# Side chains at a minibinder's interface with MID1sc10

The surface this binder covers on MID1sc10, a synthetic protein, is built almost entirely from helices, with aliphatic and aromatic side chains lying among polar and charged ones. The 79-residue minibinder lays its first helix along this surface, and its second helix touches one side.

Target sequence: GSGSPLAQQIKNTLTFIGQANAAGRMDEVRTLQQNLHPLWAEYFQQTEGSGGSPLAQQIQYGHVLIHQARAAGRMDEVRRLSENTLQLMKEYFQQSD

Starting binder: MSKKSEFLIDSFLNVLEIKAEALYSDADDAAEAFVEAVKDFNLSPEDKKEAARRIRSFLKNKYGVSDEDADKIEKAILA

Predicted starting complex, target first:
Amino acid sequence: GSGSPLAQQIKNTLTFIGQANAAGRMDEVRTLQQNLHPLWAEYFQQTEGSGGSPLAQQIQYGHVLIHQARAAGRMDEVRRLSENTLQLMKEYFQQSD
Amino acid sequence: MSKKSEFLIDSFLNVLEIKAEALYSDADDAAEAFVEAVKDFNLSPEDKKEAARRIRSFLKNKYGVSDEDADKIEKAILA
Repeated sequence: GSGSPLAQQIKNTLTFIGQANAAGRMDEVRTLQQNLHPLWAEYFQQTEGSGGSPLAQQIQYGHVLIHQARAAGRMDEVRRLSENTLQLMKEYFQQSD
Repeated sequence: MSKKSEFLIDSFLNVLEIKAEALYSDADDAAEAFVEAVKDFNLSPEDKKEAARRIRSFLKNKYGVSDEDADKIEKAILA
């Protein structure tokens, strides 16, 4: 539910990534992204059972791929993956409860 | 109950910020992209407020946008 320890940890990590990115602390961004990945995986297992919905998993993988492309300096791939991941997020939240 | 992500706005903004860094060296281009993305996502009023606050901070820190220009962008996001 709202405010669970894991959900709060994910939210805090996302906030810290944004702050580190804005400050140009790219090593910190990398570390936080690496920490974020298993938290997302655990969260989807807890909230959706069998490892989460396909769309949620695609969004998670999108974040990983963006980070990997960025670390590799592949900026055209960062653009493409970012646009795809944003579209997936839009679709995910257009699914009504 | 609801599957709406309690951290969707943070995830959304993280991806937008990474995209902006990869694509836009000019603060005006990045700001335009942020405003368009917020409109396209049709965020709730609460999420718009969080987006405005965070985008303002990002533009100031990453692109060196003045307080005055950051205020204008924040107002555009909230509109």

All structures here are computer models, and the effects on binding are predictions drawn from them, not measurements. Each variant is made from, and compared with, the best design so far, called the template. Substitutions are always in the binder.

## The first helix and its neighbors

Leu23→Ser changes a residue at the far end of the first helix, where leucine rests against target Arg79. The result is a predicted gain, and this variant becomes the template. Serine still touches Arg79, and the backbone of binder Ala22 now hydrogen-bonds to it. A smaller side chain may give the arginine easier access to the helix end.

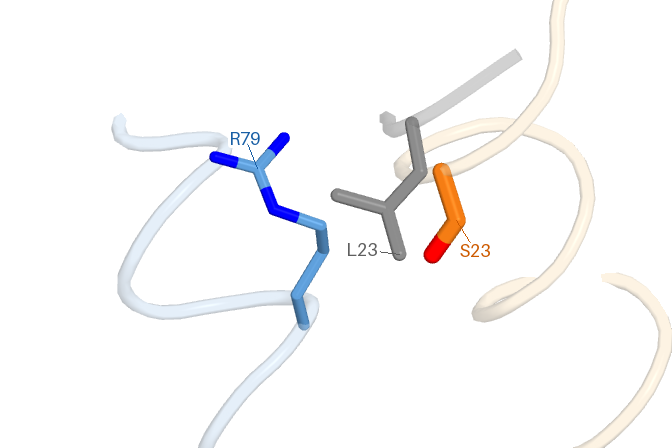
Leu23→Ser beside target Arg79, with the old side chain in gray, the new one in orange and target residues in blue. These views use one predicted model apiece and draw its polar contacts as dashes; the text goes by what most predictions agree on, which may be fewer bonds.

Phe7→Met/Lys19→Tyr alters both ends of that helix. Phe7 contacts target Ile10, Trp40 and Tyr43, while Lys19 lies on target Ser82 and Glu83. Predicted binding is stronger, and both substitutions are kept. Met7 sits against target Ala7, Ile10 and Tyr43, with a backbone hydrogen bond to Tyr43. Tyr19 retains the lysine's partners and adds target Arg79 and Leu86, although binder Ala22 trades its hydrogen bond for packing. The flexible methionine may fit better, or the broad tyrosine ring may bury more surface; their contributions are not separated.

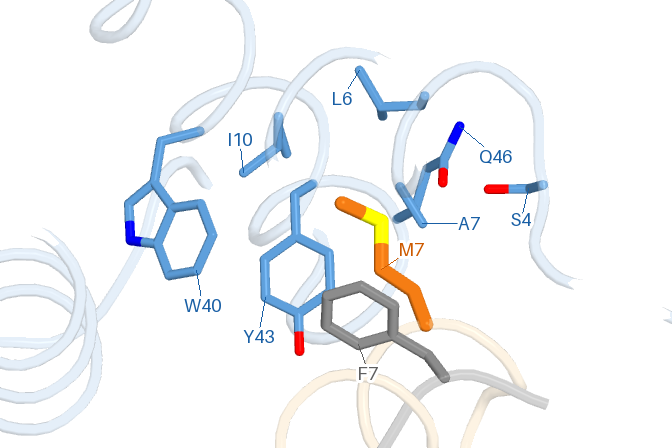
Phe7→Met among target Ala7, Ile10, Trp40 and Tyr43.

In Ile18→Thr/Asp47→Glu, the isoleucine is nestled against target Ile66 and Arg70, and the third-helix aspartate has no lasting target contact. This variant is predicted to bind far worse and is dropped. Thr18 hydrogen-bonds to Arg70 but gives up the packing on Ile66, while Glu47 remains out of contact. Binder Ser2 and Lys4 also lose their links to target Asp97. Position 18 is the likelier cause, though this pair cannot establish that.

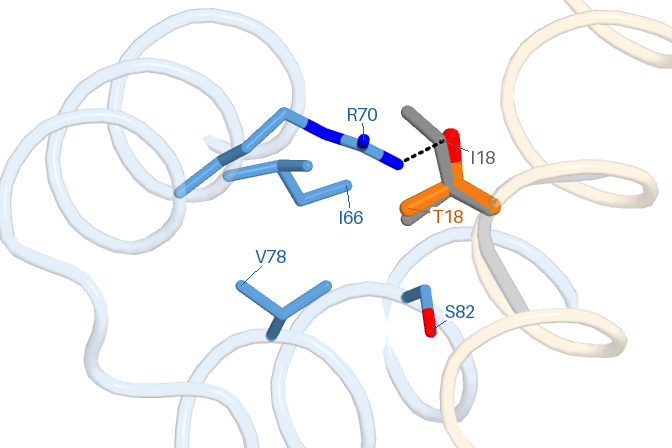
Ile18→Thr near target Ile66 and Arg70, with the template superposed on the variant's pose.

Met7→Phe/Phe41→Met swaps two hydrophobic side chains. Met7 touches target Ala7, Ile10 and Tyr43, and Phe41, in the second helix, covers target Leu86, Met89, Lys90 and Phe93. The outcome is a predicted loss, so the template stands. Phe7 regains Trp40 but lacks the Ala7 contact and the backbone hydrogen bond, and Met41 falls short of Leu86. Either poorer fit could be responsible.

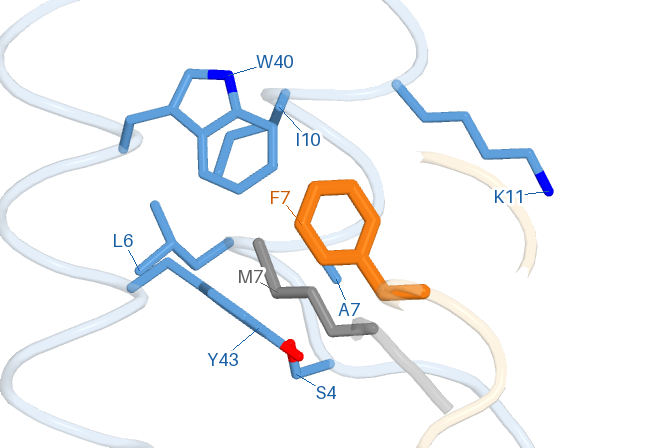
Met7→Phe beside target Ala7, Ile10, Trp40 and Tyr43.

## The middle of the first helix

Leu8→Asn/Asp10→Ser replaces a leucine lying against target Tyr92 and Phe93 and an aspartate that forms a salt bridge with target Lys11. Predicted binding is much weaker, and neither is kept. The model finds no reliable placement for the binder, so new contacts cannot be read. A polar amide is plausibly a poor partner for aromatic rings, but the salt bridge is removed at the same time.

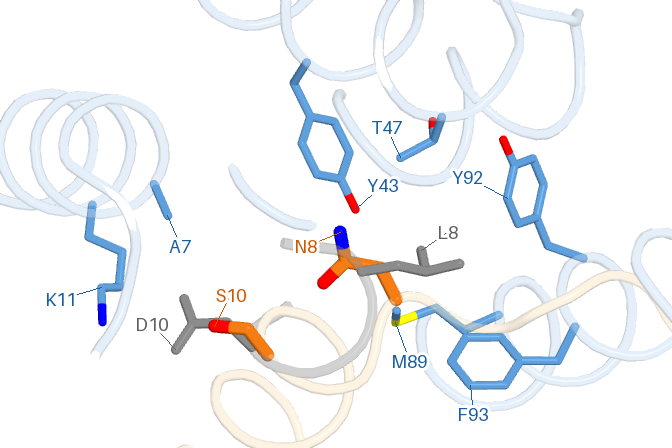
Leu8→Asn/Asp10→Ser overlaid on the template's pose, near target Lys11, Tyr92 and Phe93.

Ile18→Thr on its own again changes the residue facing target Ile66 and Arg70. It brings a large predicted loss and is discarded. The binder shifts, Thr18 only grazes its target neighbors, and binder Lys4 and Ile9 come off target Phe93. So this substitution does harm without Asp47→Glu, probably because threonine is too short and polar to replace isoleucine's nonpolar bulk.

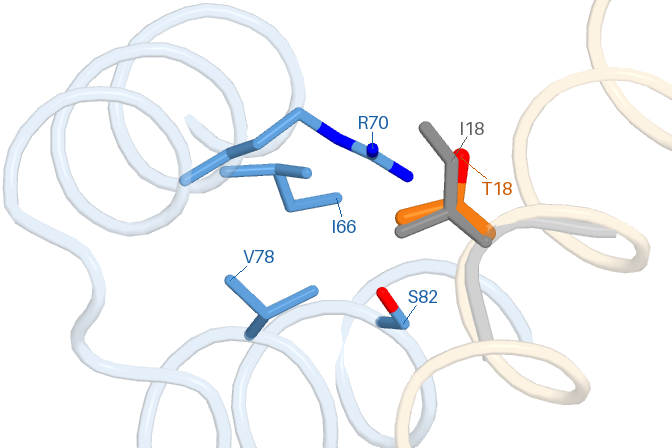
Ile18→Thr among target Ile66, Arg70, Val78 and Ser82, with the template superposed on the variant's pose.

Ser11→Thr adds a methyl group to a residue that hydrogen-bonds to target His63. The variant is predicted to bind much worse, and serine stays. No dependable pose emerges. Threonine keeps the hydroxyl, so the trouble may be its branch, which could crowd the interface or turn the hydroxyl away.

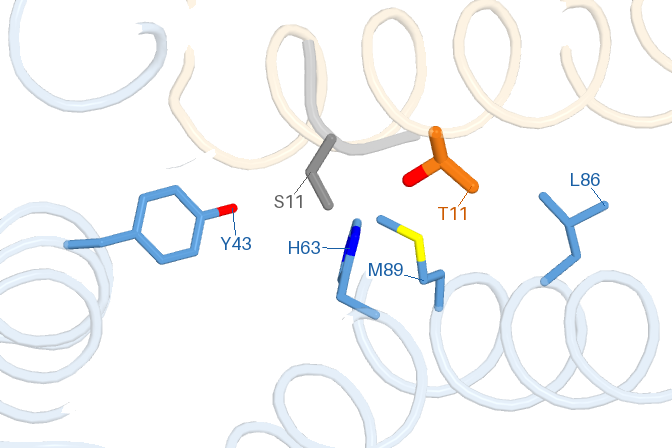
Ser11→Thr overlaid on the template's pose, near target Tyr43, His63, Leu86 and Met89.

Asn14→Gly removes a side chain that only brushes target His63 and His67. Predicted binding falls sharply, and the template is unchanged. The binder's position becomes uncertain, which such light contacts do not explain. Glycine's flexibility may destabilize the middle of the helix.

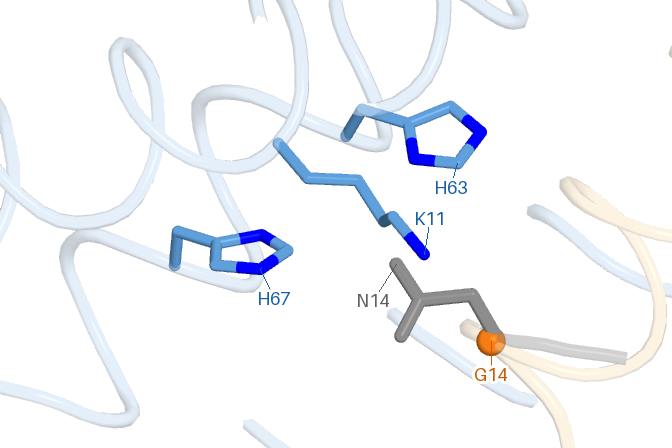
Asn14→Gly overlaid on the template's pose, near target Lys11, His63 and His67.

## The helix ends and the third helix

In Ser5→Leu/Met7→Ile, the serine scarcely reaches target Thr47, while the methionine occupies the site at target Ala7, Ile10 and Tyr43. A large predicted loss rules the pair out. With no trustworthy pose, the cause is unclear: leucine's added bulk or isoleucine's branched shape could each be at fault.

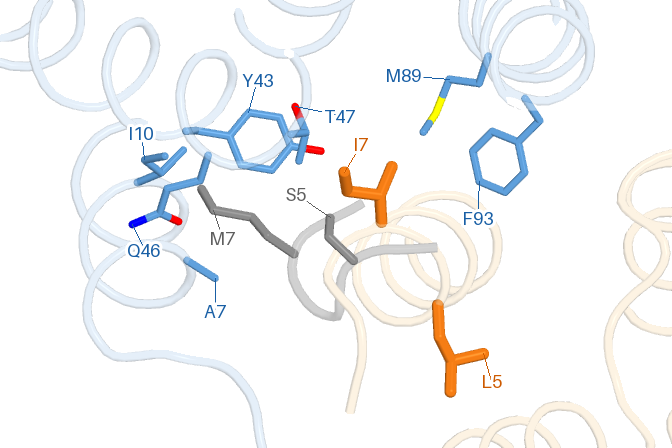
Ser5→Leu/Met7→Ile overlaid on the template's pose, near target Ile10, Tyr43, Thr47 and Phe93.

Glu6→Ser/Met7→Val changes the same methionine, along with a glutamate that skims target Ser2 and Gly3. Predicted binding is about the same, and the template is retained. Val7 touches the same target residues as methionine without its backbone hydrogen bond, and Ser6 makes no steady contact. Binder Ser5 gains a hydrogen bond to target Tyr43, while binder Phe12 leaves target Phe93. Position 7 can apparently accept a branched side chain, so branching alone is unlikely to explain the previous variant.

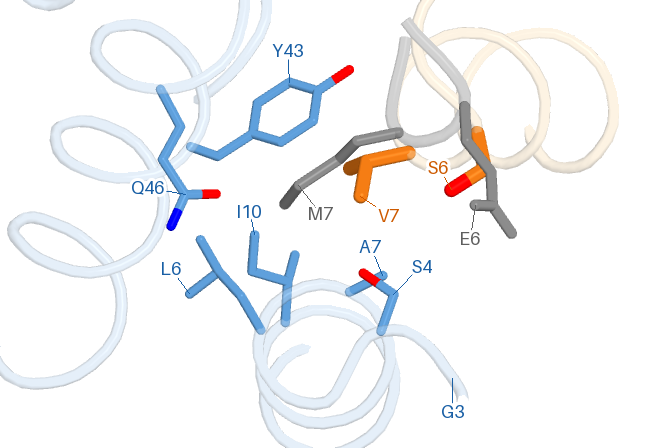
Glu6→Ser/Met7→Val beside target Gly3, Ala7, Ile10 and Tyr43.

Glu21→Asp shortens the side chain that forms a salt bridge with target Arg70. Binding is predicted to be far weaker, so glutamate remains. The model cannot settle on a pose. Since the charge is unchanged, the likely issue is reach: aspartate may be too short to meet the arginine.

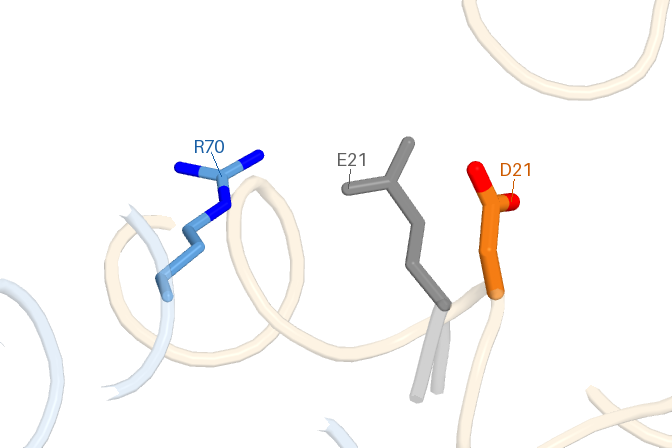
Glu21→Asp overlaid on the template's pose, beside target Arg70.

Glu50→Arg reverses a charge in the third helix, at a position with no stable target contact. Predicted binding is essentially unchanged, and the substitution is not adopted. Arg50 also stays clear of the target, which probably explains the tolerance. Elsewhere, binder Glu17 and Asn61 pick up contacts, while binder Ser2, Ile18 and Phe41 lose some.

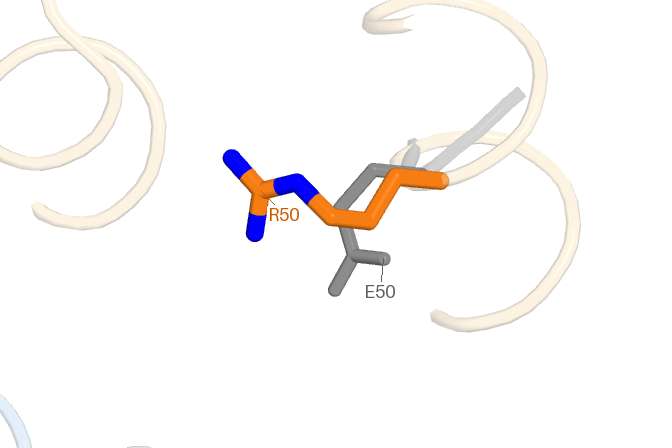
Glu50→Arg with the template superposed on the variant's pose and no target residue close enough to draw.

Met7→Lys/Ser23→Leu replaces the methionine against target Ala7, Ile10 and Tyr43, and restores the original leucine where serine touches target Arg79. This gives a large predicted loss and is set aside. No convincing complex is modelled. Leu23 was compatible with a defined pose in the starting design, so a charge in the nonpolar site at position 7 is the stronger suspect, though the reversion may contribute.

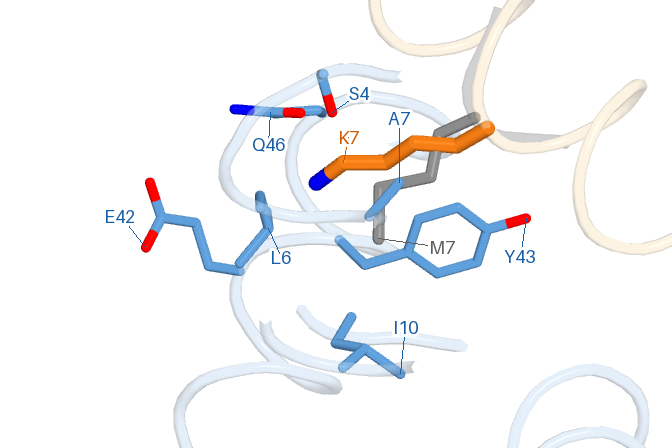
Met7→Lys overlaid on the template's pose, among target Ala7, Ile10 and Tyr43.

## Around target Phe93, Leu86 and Leu14

Leu8→Met/Leu16→Ile keeps both positions hydrophobic. Leu8 lies on target Tyr92 and Phe93, and Leu16 on target Leu86. The variant is predicted to bind far worse, and both leucines stay. The binder has no well-defined placement, suggesting that at least one site depends on shape as well as hydrophobicity.

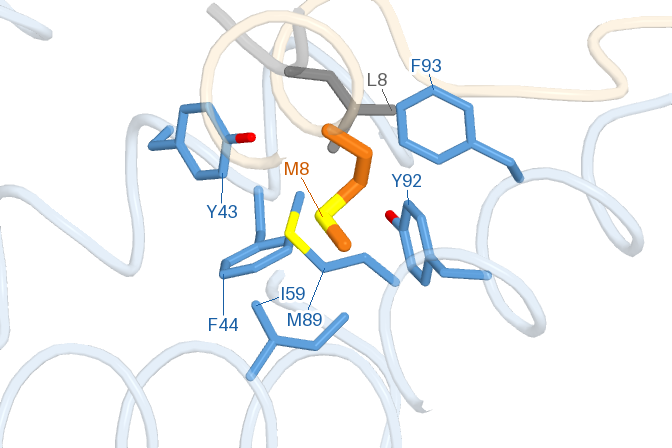
Leu8→Met overlaid on the template's pose, near target Met89, Tyr92 and Phe93.

Ser5→Arg/Asp10→Leu replaces the serine just touching target Thr47 and the aspartate paired with target Lys11. It yields a predicted gain and becomes the template. The pose shifts, with Arg5 against target Phe93 and Leu10 against target Leu14. Binder Glu6 now meets Lys11, binder Asn14 meets Leu14, and binder Arg54 reaches target Gly18, while binder Ser2 loses its hydrogen bonds to target Asp97. Arginine suits an aromatic face and leucine suits another leucine, so either or both may account for the gain. The Asp10 salt bridge is dispensable in this combination.

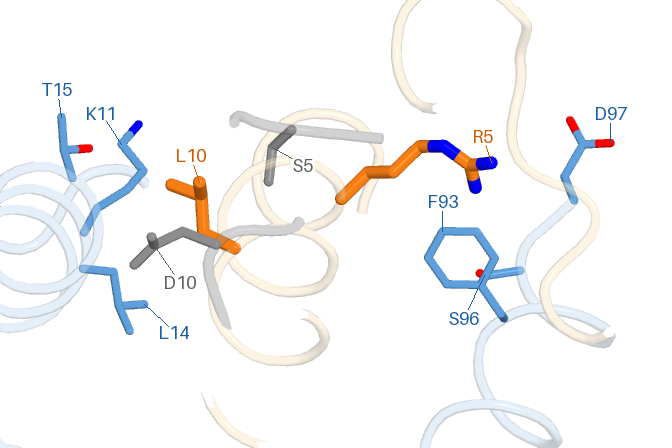
Ser5→Arg/Asp10→Leu near target Lys11, Leu14 and Phe93, with the previous template superposed on the variant's pose.

In Lys3→Glu/Asn14→Thr, the lysine has no persistent target contact, while the asparagine now rests on target Leu14 and hydrogen-bonds to target Gln33. Predicted binding is weaker, and the pair is not kept. Glu3 touches target Gly3 and Ala7 and hydrogen-bonds to the backbone of target Ser4. Thr14 trades the asparagine's contacts for a hydrogen bond to target Trp40. Binder Met7 and Leu8 gain packing, but binder Glu6, Val15 and Tyr19 lose some. The new bonds may seat the helix less well, though neither substitution is tested alone.

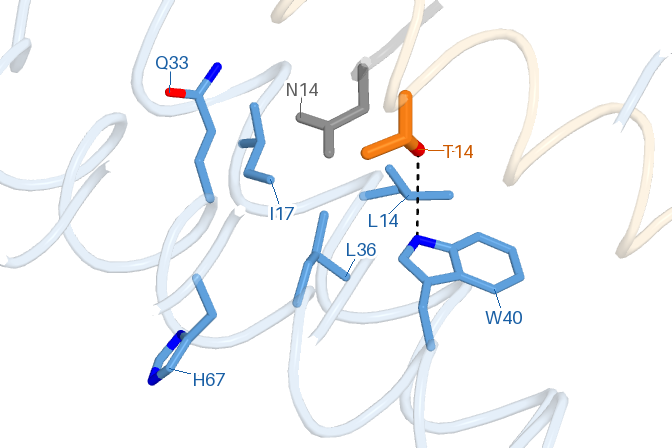
Asn14→Thr among target Leu14, Gln33 and Trp40.

## What this target wants

The best design carries Ser5→Arg/Phe7→Met/Asp10→Leu/Lys19→Tyr/Leu23→Ser. It has a confidently modelled interface and is predicted to bind far better than the starting binder.

Final binder: MSKKREMLILSFLNVLEIYAEASYSDADDAAEAFVEAVKDFNLSPEDKKEAARRIRSFLKNKYGVSDEDADKIEKAILA

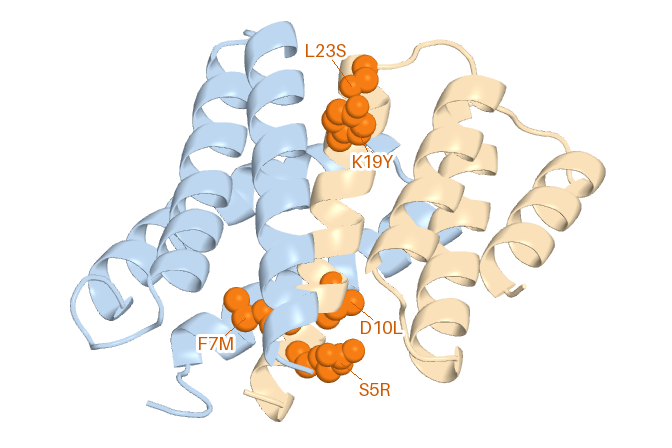
The whole final complex, with the target in pale blue, the binder in pale orange and the side chains that differ from the start as orange spheres.

The predictions favor a closely fitted, largely nonpolar face on the first helix. Binder Leu8, Ile9 and second-helix Phe41 gather around target Phe93; binder Phe12, Val15 and Leu16 cover target Leu86; and binder Ile18 meets target Ile66. Position 7 suits methionine, with valine apparently tolerated. Arg5, Leu10 and Tyr19 extend the packing, although each arrived as part of a pair.

Among the polar positions, the predictions favor a small serine at 11 and 23, asparagine at 14, and a glutamate at 21 long enough to reach target Arg70. Binder Glu6 and Asp40 pair with target Lys11 and Lys90, and the third helix adds contacts from target Leu14 to Met26, while position 50 tolerates either charge.

The clearest changes to avoid are threonine at 11 or 18, glycine at 14 and aspartate at 21, each a large predicted loss on its own. Paired substitutions also argue, less firmly, against lysine at 7 and against replacing Leu8, Leu16 or Phe41. On this surface, even a chemically similar side chain can be a poor predicted fit.